Client: Which surface does this minibinder cover? The target is small ribosomal subunit protein bS16 from Planctomycetota.

Target sequence: MAVRIRMKRFGRKHRPFFRICATDARAPRDGRVIEVLGTYDPMIPLTDARVTLNFERVQYWLSVGAQPSEKVKILLKKYGPNGTHLEKQREAVEKLRQMQAARKAAAEHALVLAEQKKAAKKALEEAARAAEAEAAEEASAE

Starting binder: SLEELEALYYIYKDKFMKVLNEYFKKMKRDDLSEEDKAEIVEFYGKKGQALANKIDELSELIDNQ

Structure prediction before any mutation:
């Protein structure tokens, strides 16, 4: 089996986010992902916190002859086993964890507010329909 | 709304990262047979792909706003 390690983009345009994947090189370009080995998120403002890699699984695939893409080779040099940026990554990831906790809380709150707004709108529409139905029933009884 | 879609997009990215990290933790065990590893890969592969598909859908909806 010919295996490549490549980055695969989520979605298309405005919110780049990538999986780092072991893939079957014989499959079509959008072919089967064998295993997700990490992520790359260029939207993270802390450069050294953009990459997540599972060193053990990356080392396994390399040991069986998997070929990394040029972009993946760059990430492995910095953040792989014996990477040149591992200490900087550790520090950046800790700072990012605090930032993401606040951002997650804000996102969850926004969804709660949206659901409350939808429920209130639905209740008002149901009350309006009930009032119309009652008025129509009274008119018919006359 | 765009604000609601962006909140969902962030939430599903976080879910994907949590599933991935759980997968990495499960695969670190030394007492796993090859059959056990295959089951873990299959389970988390399906779960991760479902989340990836949802992230792709949300990304496309955001792009079309």
């Amino acid at each position: 089996m010919a295996v490549r390690i490549r980055m695969k983009r989520f979605g298309r345009k405005h919110r780049p986010f990538f999986r780092i994947c072991a893939t079957d090189a014989r499959a079509p370009r959008d072919g089967r992902v064998i295993e997700v080995l990490g992520t790359y998120d260029p939207m993270i403002p802390l450069t050294d916190a953009r990459v997540t890699l599972n060193f053990e699984r990356v080392q396994y695939w390399l040991s069986v002859g998997a070929q990394p893409s040029e972009k993946v080779k760059i990430l492995l040099k910095k953040y792989g086993p014996n990477g040149t940026h591992l200490e900087k990554q550790r520090e950046a990831v800790e700072k990012l964890r605090q930032m993401q906790a606040a951002r997650k809380a804000a996102a969850e709150h926004a969804l709660v507010l949206a659901e409350q707004k939808k429920a209130a709108k639905k209740a008002l529409e149901e009350a309006a329909r009930a009032a119309e139905a009652e008025a129509a029933e009274e008119a018919s009884a006359e | 709304s765009l604000e609601e879609l962006e909140a969902l997009y962030y939430i599903y990215k976080d879910k994907f990262m949590k599933v991935l990290n759980e997968y990495f933790k499960k695969m670190k065990r030394d007492d796993l047979s090859e059959e056990d590893k295959a089951e873990i890969v299959e389970f988390y592969g399906k779960k991760g792909q479902a989340l990836a598909n949802k992230i792709d859908e949300l990304s496309e909806l955001i792009d079309n706003q």

Consultant: The binder's two helices cover the target's strands around Phe10, Arg19 and Glu35 to Thr39, the loop from Gly11 to Lys13, and a helical stretch from Gln100 to Lys118. Every structure and outcome here comes from computation, and none from measurement. Each mutant is compared with the reference, meaning the best design so far.

Client: What happens with glutamate in place of the binder's Tyr9?

Consultant: Tyr9, on the first helix, only grazes the target's Arg15 and Phe17. The modelled interface improves, and this mutant becomes the reference. Glu9 forms a salt bridge with target Arg12, while binder Gln49 gains a hydrogen bond to target Arg19. An acid probably suits this basic loop better than a loosely placed ring.

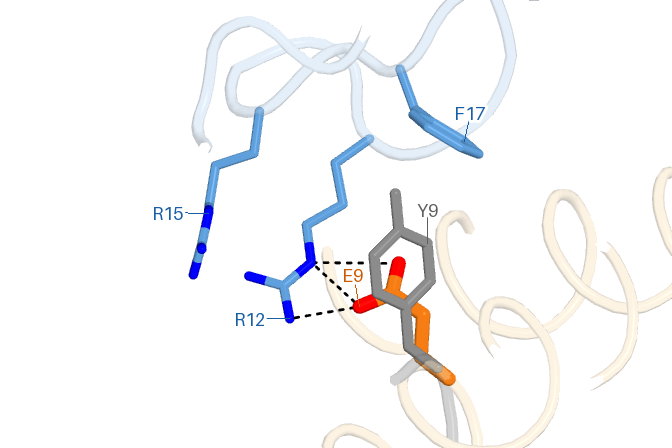
Glutamate in place of Tyr9 near target Arg12, Arg15 and Phe17, with the old side chain gray, the new one orange and target residues blue. Each close-up shows one of several predicted models, with close polar atoms joined by dashes; some don't hold up in repeat predictions, and the text doesn't count them.

Client: And lysine in place of Glu6?

Consultant: Glu6, a turn away, also makes a salt bridge with target Arg12. Predicted affinity falls sharply, and the binder has no reliable placement. Reversing the charge likely turns attraction to the arginine into repulsion.

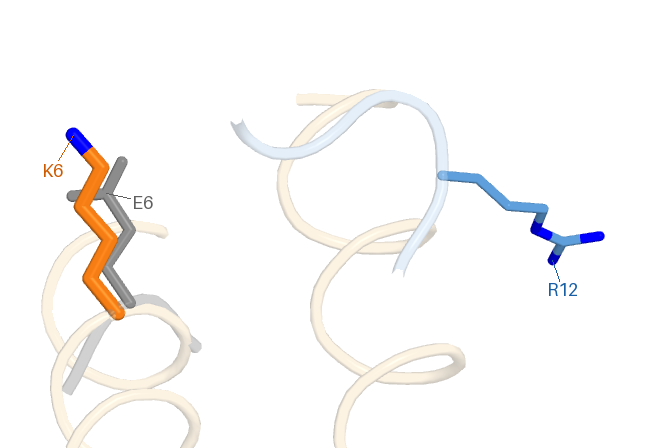
Lysine in place of Glu6, beside target Arg12.

Client: How about histidine in place of Met17?

Consultant: Met17, midway along the first helix, rests against target Thr39 and Thr52. The predicted effect is negative. Histidine keeps Thr39 but trades Thr52 for target Phe17. Despite new packing elsewhere, binder Tyr10 loses its hydrogen bond to the backbone of target Gln100, and binder Asp14 its packing against target Lys104. The rigid ring may shift how the helix sits.

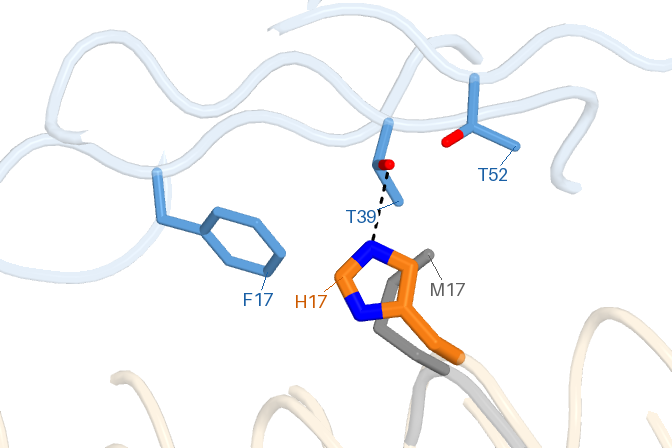
Histidine in place of Met17, with target Phe17, Thr39 and Thr52.

Client: What does leucine in place of Ala7 do?

Consultant: Ala7 nestles against Ala107 and Leu111 on the target's helix. The edit is predicted to be very damaging. Leucine keeps only Ala107, and although binder Ile11 picks up Leu111, binder Glu4 loses its salt bridge to target Lys118. The extra bulk probably wedges the helices apart.

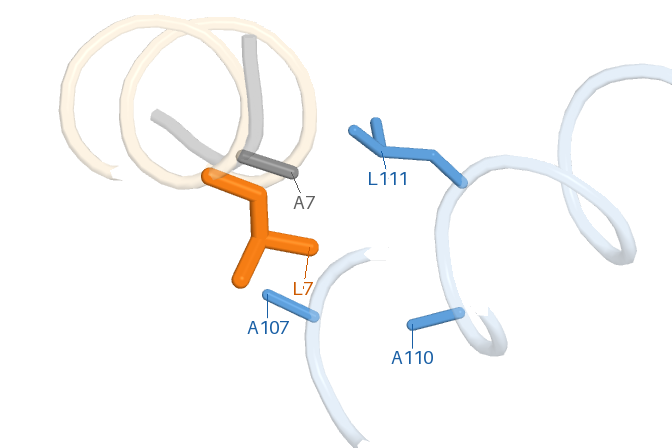
Leucine in place of Ala7, facing target Ala107, Ala110 and Leu111.

Client: What about alanine in place of Glu6?

Consultant: This removes an acid paired with target Arg12. The modelled interface deteriorates badly, leaving no trustworthy binding arrangement. Since alanine adds no positive charge, losing the glutamate seems harmful in itself, and repulsion isn't needed to explain the lysine result.

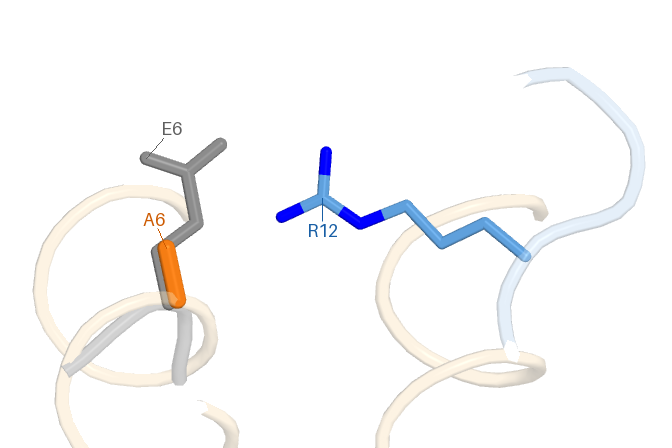
Alanine in place of Glu6, overlaid on the reference near target Arg12.

Client: And glutamate in place of Tyr10?

Consultant: Binder Tyr10 lies against target Arg103, Lys104 and Ala107 and hydrogen-bonds to the backbone of Gln100. The edit is predicted to weaken binding greatly, and the binder's position becomes uncertain. Even with basic neighbours, an acid apparently cannot replace the ring's broad surface and hydrogen-bond donor.

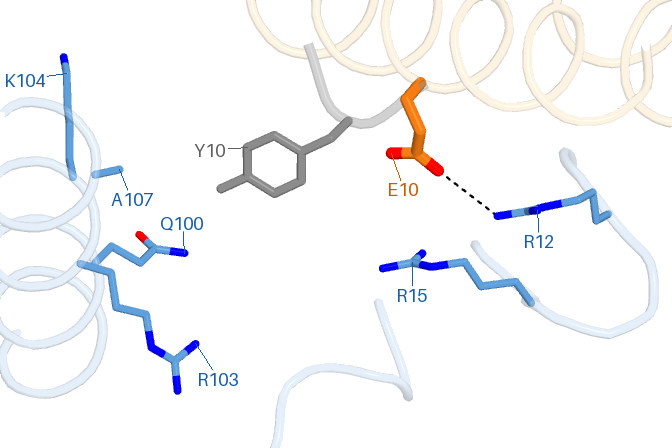
Glutamate in place of Tyr10, with target residues including Gln100, Arg103, Lys104 and Ala107.

Client: How does valine in place of Ala52 fare?

Consultant: Ala52, on the binder's second helix, touches target Phe10. Predicted affinity rises, so valine joins Glu9 in the reference. It reaches target Arg19 as well as Phe10, and its additional methyl groups plausibly fill spare room over the strands.

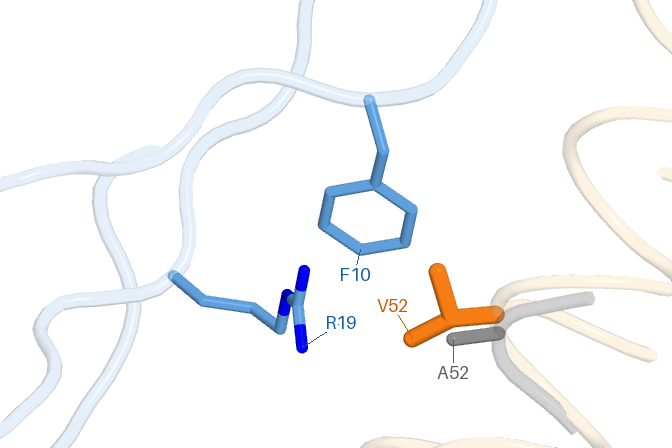
Valine in place of Ala52, beside target Phe10 and Arg19.

Client: What about glutamate in place of Asp63?

Consultant: Asp63, near the end of the second helix, hydrogen-bonds to the backbone of target Lys13. The predicted effect is strongly negative, with no dependable structure for the complex. The charge is unchanged, so side-chain length or geometry may matter here.

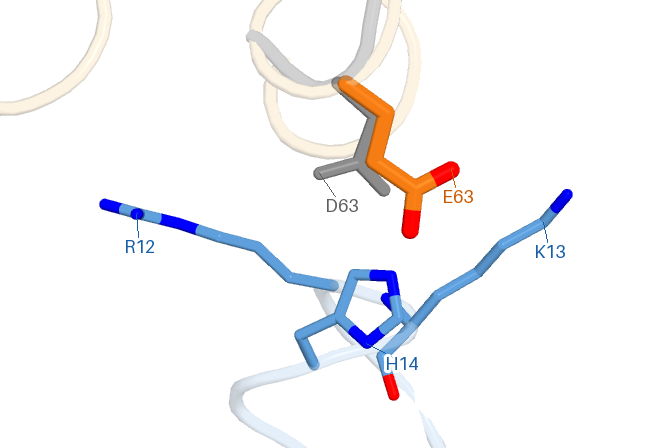
Glutamate in place of Asp63, overlaid on the reference near target Arg12, Lys13 and His14.

Client: And phenylalanine in place of Tyr23?

Consultant: Tyr23, late in the first helix, leans on target Glu35 and hydrogen-bonds to it. Predicted affinity falls steeply, and no convincing fit emerges. Only a hydroxyl is removed, which suggests that Glu35 needs a polar partner when the binder covers it.

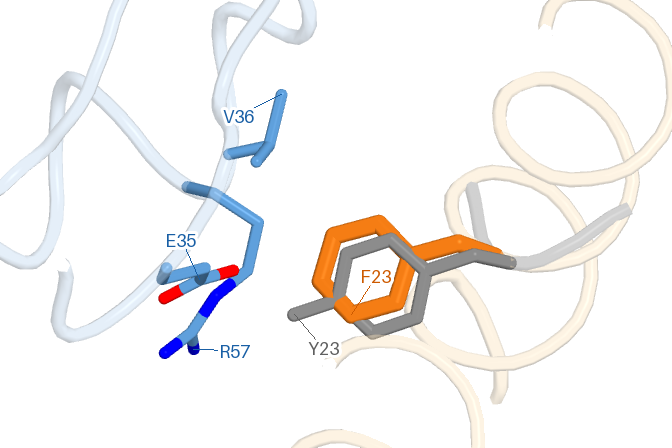
Phenylalanine in place of Tyr23, overlaid on the reference near target Glu35, Val36 and Arg57.

Client: What does serine in place of Val52 do?

Consultant: Val52 sits against target Phe10 and Arg19. The modelled interface deteriorates severely. Serine scarcely reaches either, and binder Gln49 loses its hydrogen bond to Arg19. A small polar group probably covers this aromatic patch poorly.

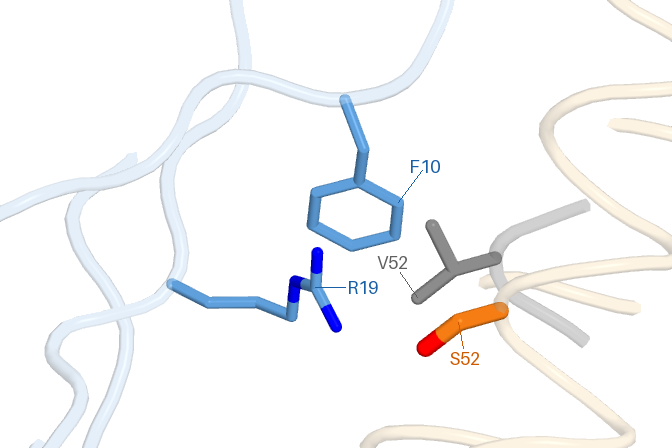
Serine in place of Val52, beside target Phe10 and Arg19.

Client: What about leucine in place of Ile11, together with isoleucine in place of Val41?

Consultant: Ile11, on the first helix, contacts target Ala107, while Val41, on the second, just brushes target Ile34. The pair is predicted to be advantageous, and both edits enter the reference. Leu11 spreads across target Ala107, Glu108 and Leu111, whereas Ile41 only skims Ile34, Glu35 and Arg57. Closer packing between the helices is a plausible reason, but neither edit can be credited alone.

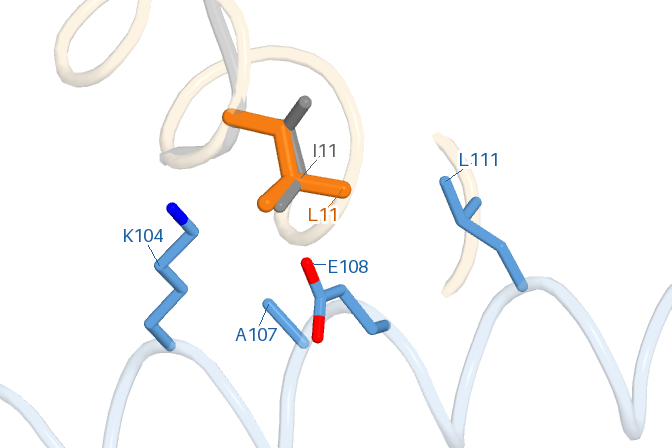
Leucine in place of Ile11, facing target Lys104, Ala107, Glu108 and Leu111.

Client: And proline in place of Ile41, with alanine in place of Asp63?

Consultant: Ile41 has only those light contacts, and Asp63 bonds to the backbone of target Lys13. This mutant is predicted to be highly damaging and cannot be placed with confidence. Proline may disrupt the second helix, and alanine cannot make the side-chain hydrogen bond, so either or both could be responsible.

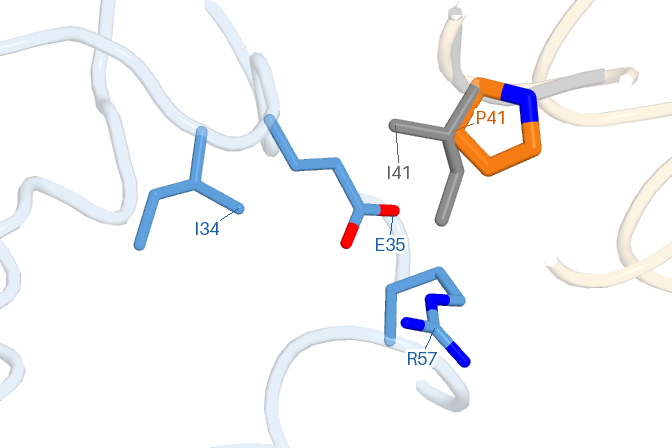
Proline in place of Ile41, overlaid on the reference near target Ile34, Glu35 and Arg57.

Client: How does lysine in place of Tyr23 fare?

Consultant: Tyr23 still packs against target Glu35 and hydrogen-bonds to it. Lysine is predicted to strengthen binding, giving a new reference. It keeps the packing, forms a salt bridge with Glu35 and hydrogen-bonds to the backbone of target Val36. Binder Phe24 gains target Arg57, while binder Phe16 and Met17 lose target Phe10 and Phe17, respectively. Taken with the phenylalanine mutant, this suggests that a hydrogen-bond donor matters more here than a ring.

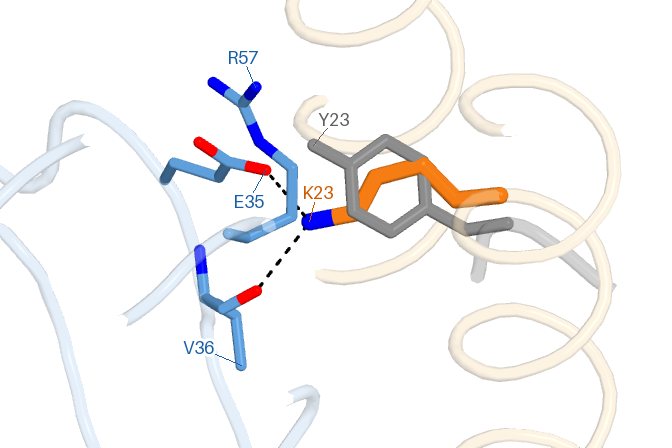
Lysine in place of Tyr23, with target Glu35, Val36 and Arg57.

Client: What happens with alanine in place of Val52?

Consultant: Val52 spans target Phe10 and Arg19. Predicted affinity falls, so valine stays. Alanine holds Phe10 but loses Arg19, and binder Phe16 regaining Phe10 apparently doesn't compensate. This supports the idea that valine's nonpolar reach is useful.

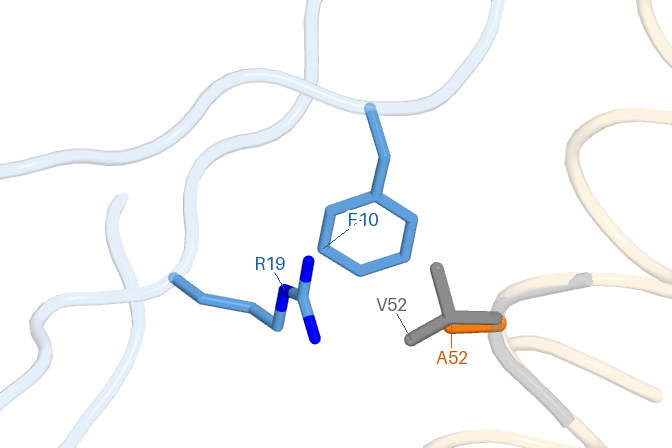
Alanine in place of Val52, beside target Phe10 and Arg19.

Client: And histidine in place of Met17, on the current reference?

Consultant: Met17 again rests on target Thr39 and Thr52. The predicted effect is about neutral, and the reference keeps methionine. Histidine contacts target Phe17 and Thr39, as do binder Lys13 and Phe16, respectively. The earlier losses at binder Tyr10 and Asp14 don't recur, which may explain why the same edit is milder in this setting.

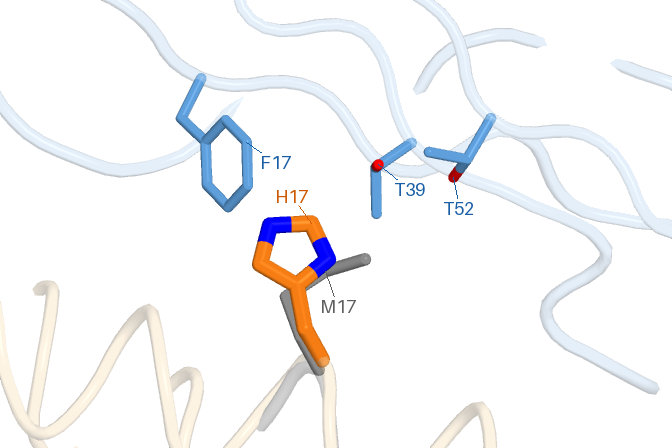
Histidine in place of Met17, near target Phe17, Thr39 and Thr52.

Client: What about serine in place of Ala7, plus leucine in place of Ile62?

Consultant: Ala7 meets target Ala107 and Leu111, and Ile62, on the second helix, lies against target Arg12. The pair is predicted to be tolerated, with no clear gain, so neither is carried forward. Both new residues keep those contacts, and binder Asp63 adds packing against Arg12. Serine is probably small enough to fit at position 7, where leucine seems crowded.

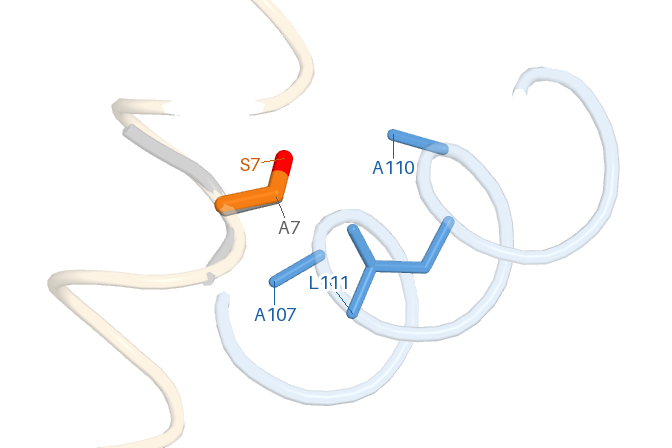
Serine in place of Ala7, facing target Ala107, Ala110 and Leu111.

Client: How about glutamate in place of both Phe24 and Ser59?

Consultant: Phe24, on the first helix, covers target Leu37, Asn54 and Arg57. Ser59, on the second, tucks against target Gly11 and Arg12 and hydrogen-bonds to the latter's backbone. The modelled interface deteriorates drastically, with no credible placement left. Lost aromatic packing or crowding at the loop could explain it, but the two effects can't be separated.

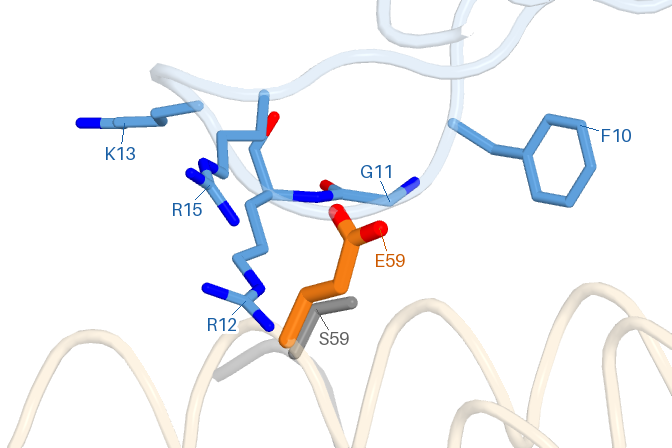
Glutamate in place of Ser59, overlaid on the reference near target Phe10, Gly11, Arg12, Lys13 and Arg15.

Client: And alanine in place of Asp63 by itself?

Consultant: In this reference, Asp63 makes only glancing contact with target Arg12 and Lys13. The edit is predicted to weaken binding greatly, and the complex has no reliable arrangement. Such faint contacts don't explain so large an effect, though attraction to the basic loop or the backbone hydrogen bond seen earlier may contribute.

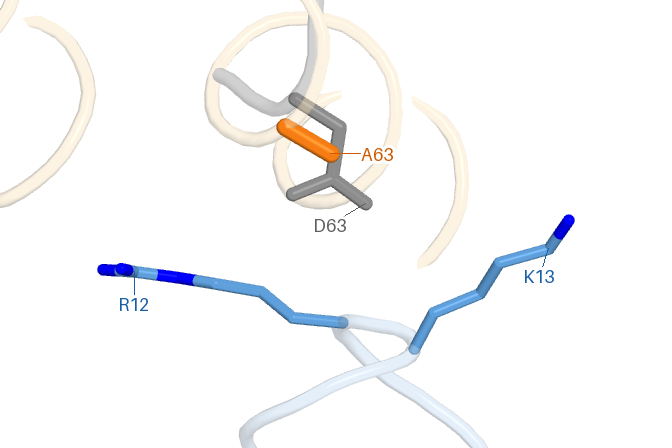
Alanine in place of Asp63, overlaid on the reference near target Arg12 and Lys13.

Client: Which design comes out best overall?

Consultant: The one carrying Glu9, Leu11, Lys23, Ile41 and Val52. Its modelled interface improves greatly on the starting design's and is predicted with confidence.

Its sequence: SLEELEALEYLYKDKFMKVLNEKFKKMKRDDLSEEDKAEIIEFYGKKGQALVNKIDELSELIDNQ

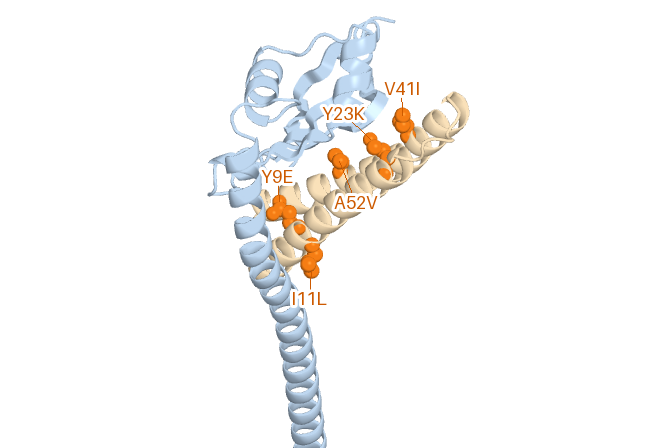
The whole final complex, with the target pale blue, the binder pale orange and side chains that differ from the start as orange spheres.

Client: So what does this target want from a binder?

Consultant: At the target's basic loop, the predictions favor acids: glutamates at binder positions 6 and 9 to pair with Arg12, and aspartate specifically at 63. Against the target's helix, they favor a small residue at 7 and tyrosine at 10, with leucine at 11 supported only alongside isoleucine at 41. Over the strands, they favor valine at 52 for target Phe10 and Arg19, and a hydrogen-bond donor at 23, preferably lysine, for target Glu35. Methionine is the safer choice at 17.

They argue against removing the acid at 6 or 63, lengthening it at 63, adding bulk at 7, putting glutamate at 10, leaving a bare ring at 23, or shrinking 52. On evidence from paired edits only, they also favor keeping binder Phe24 and Ser59 and avoiding proline at 41.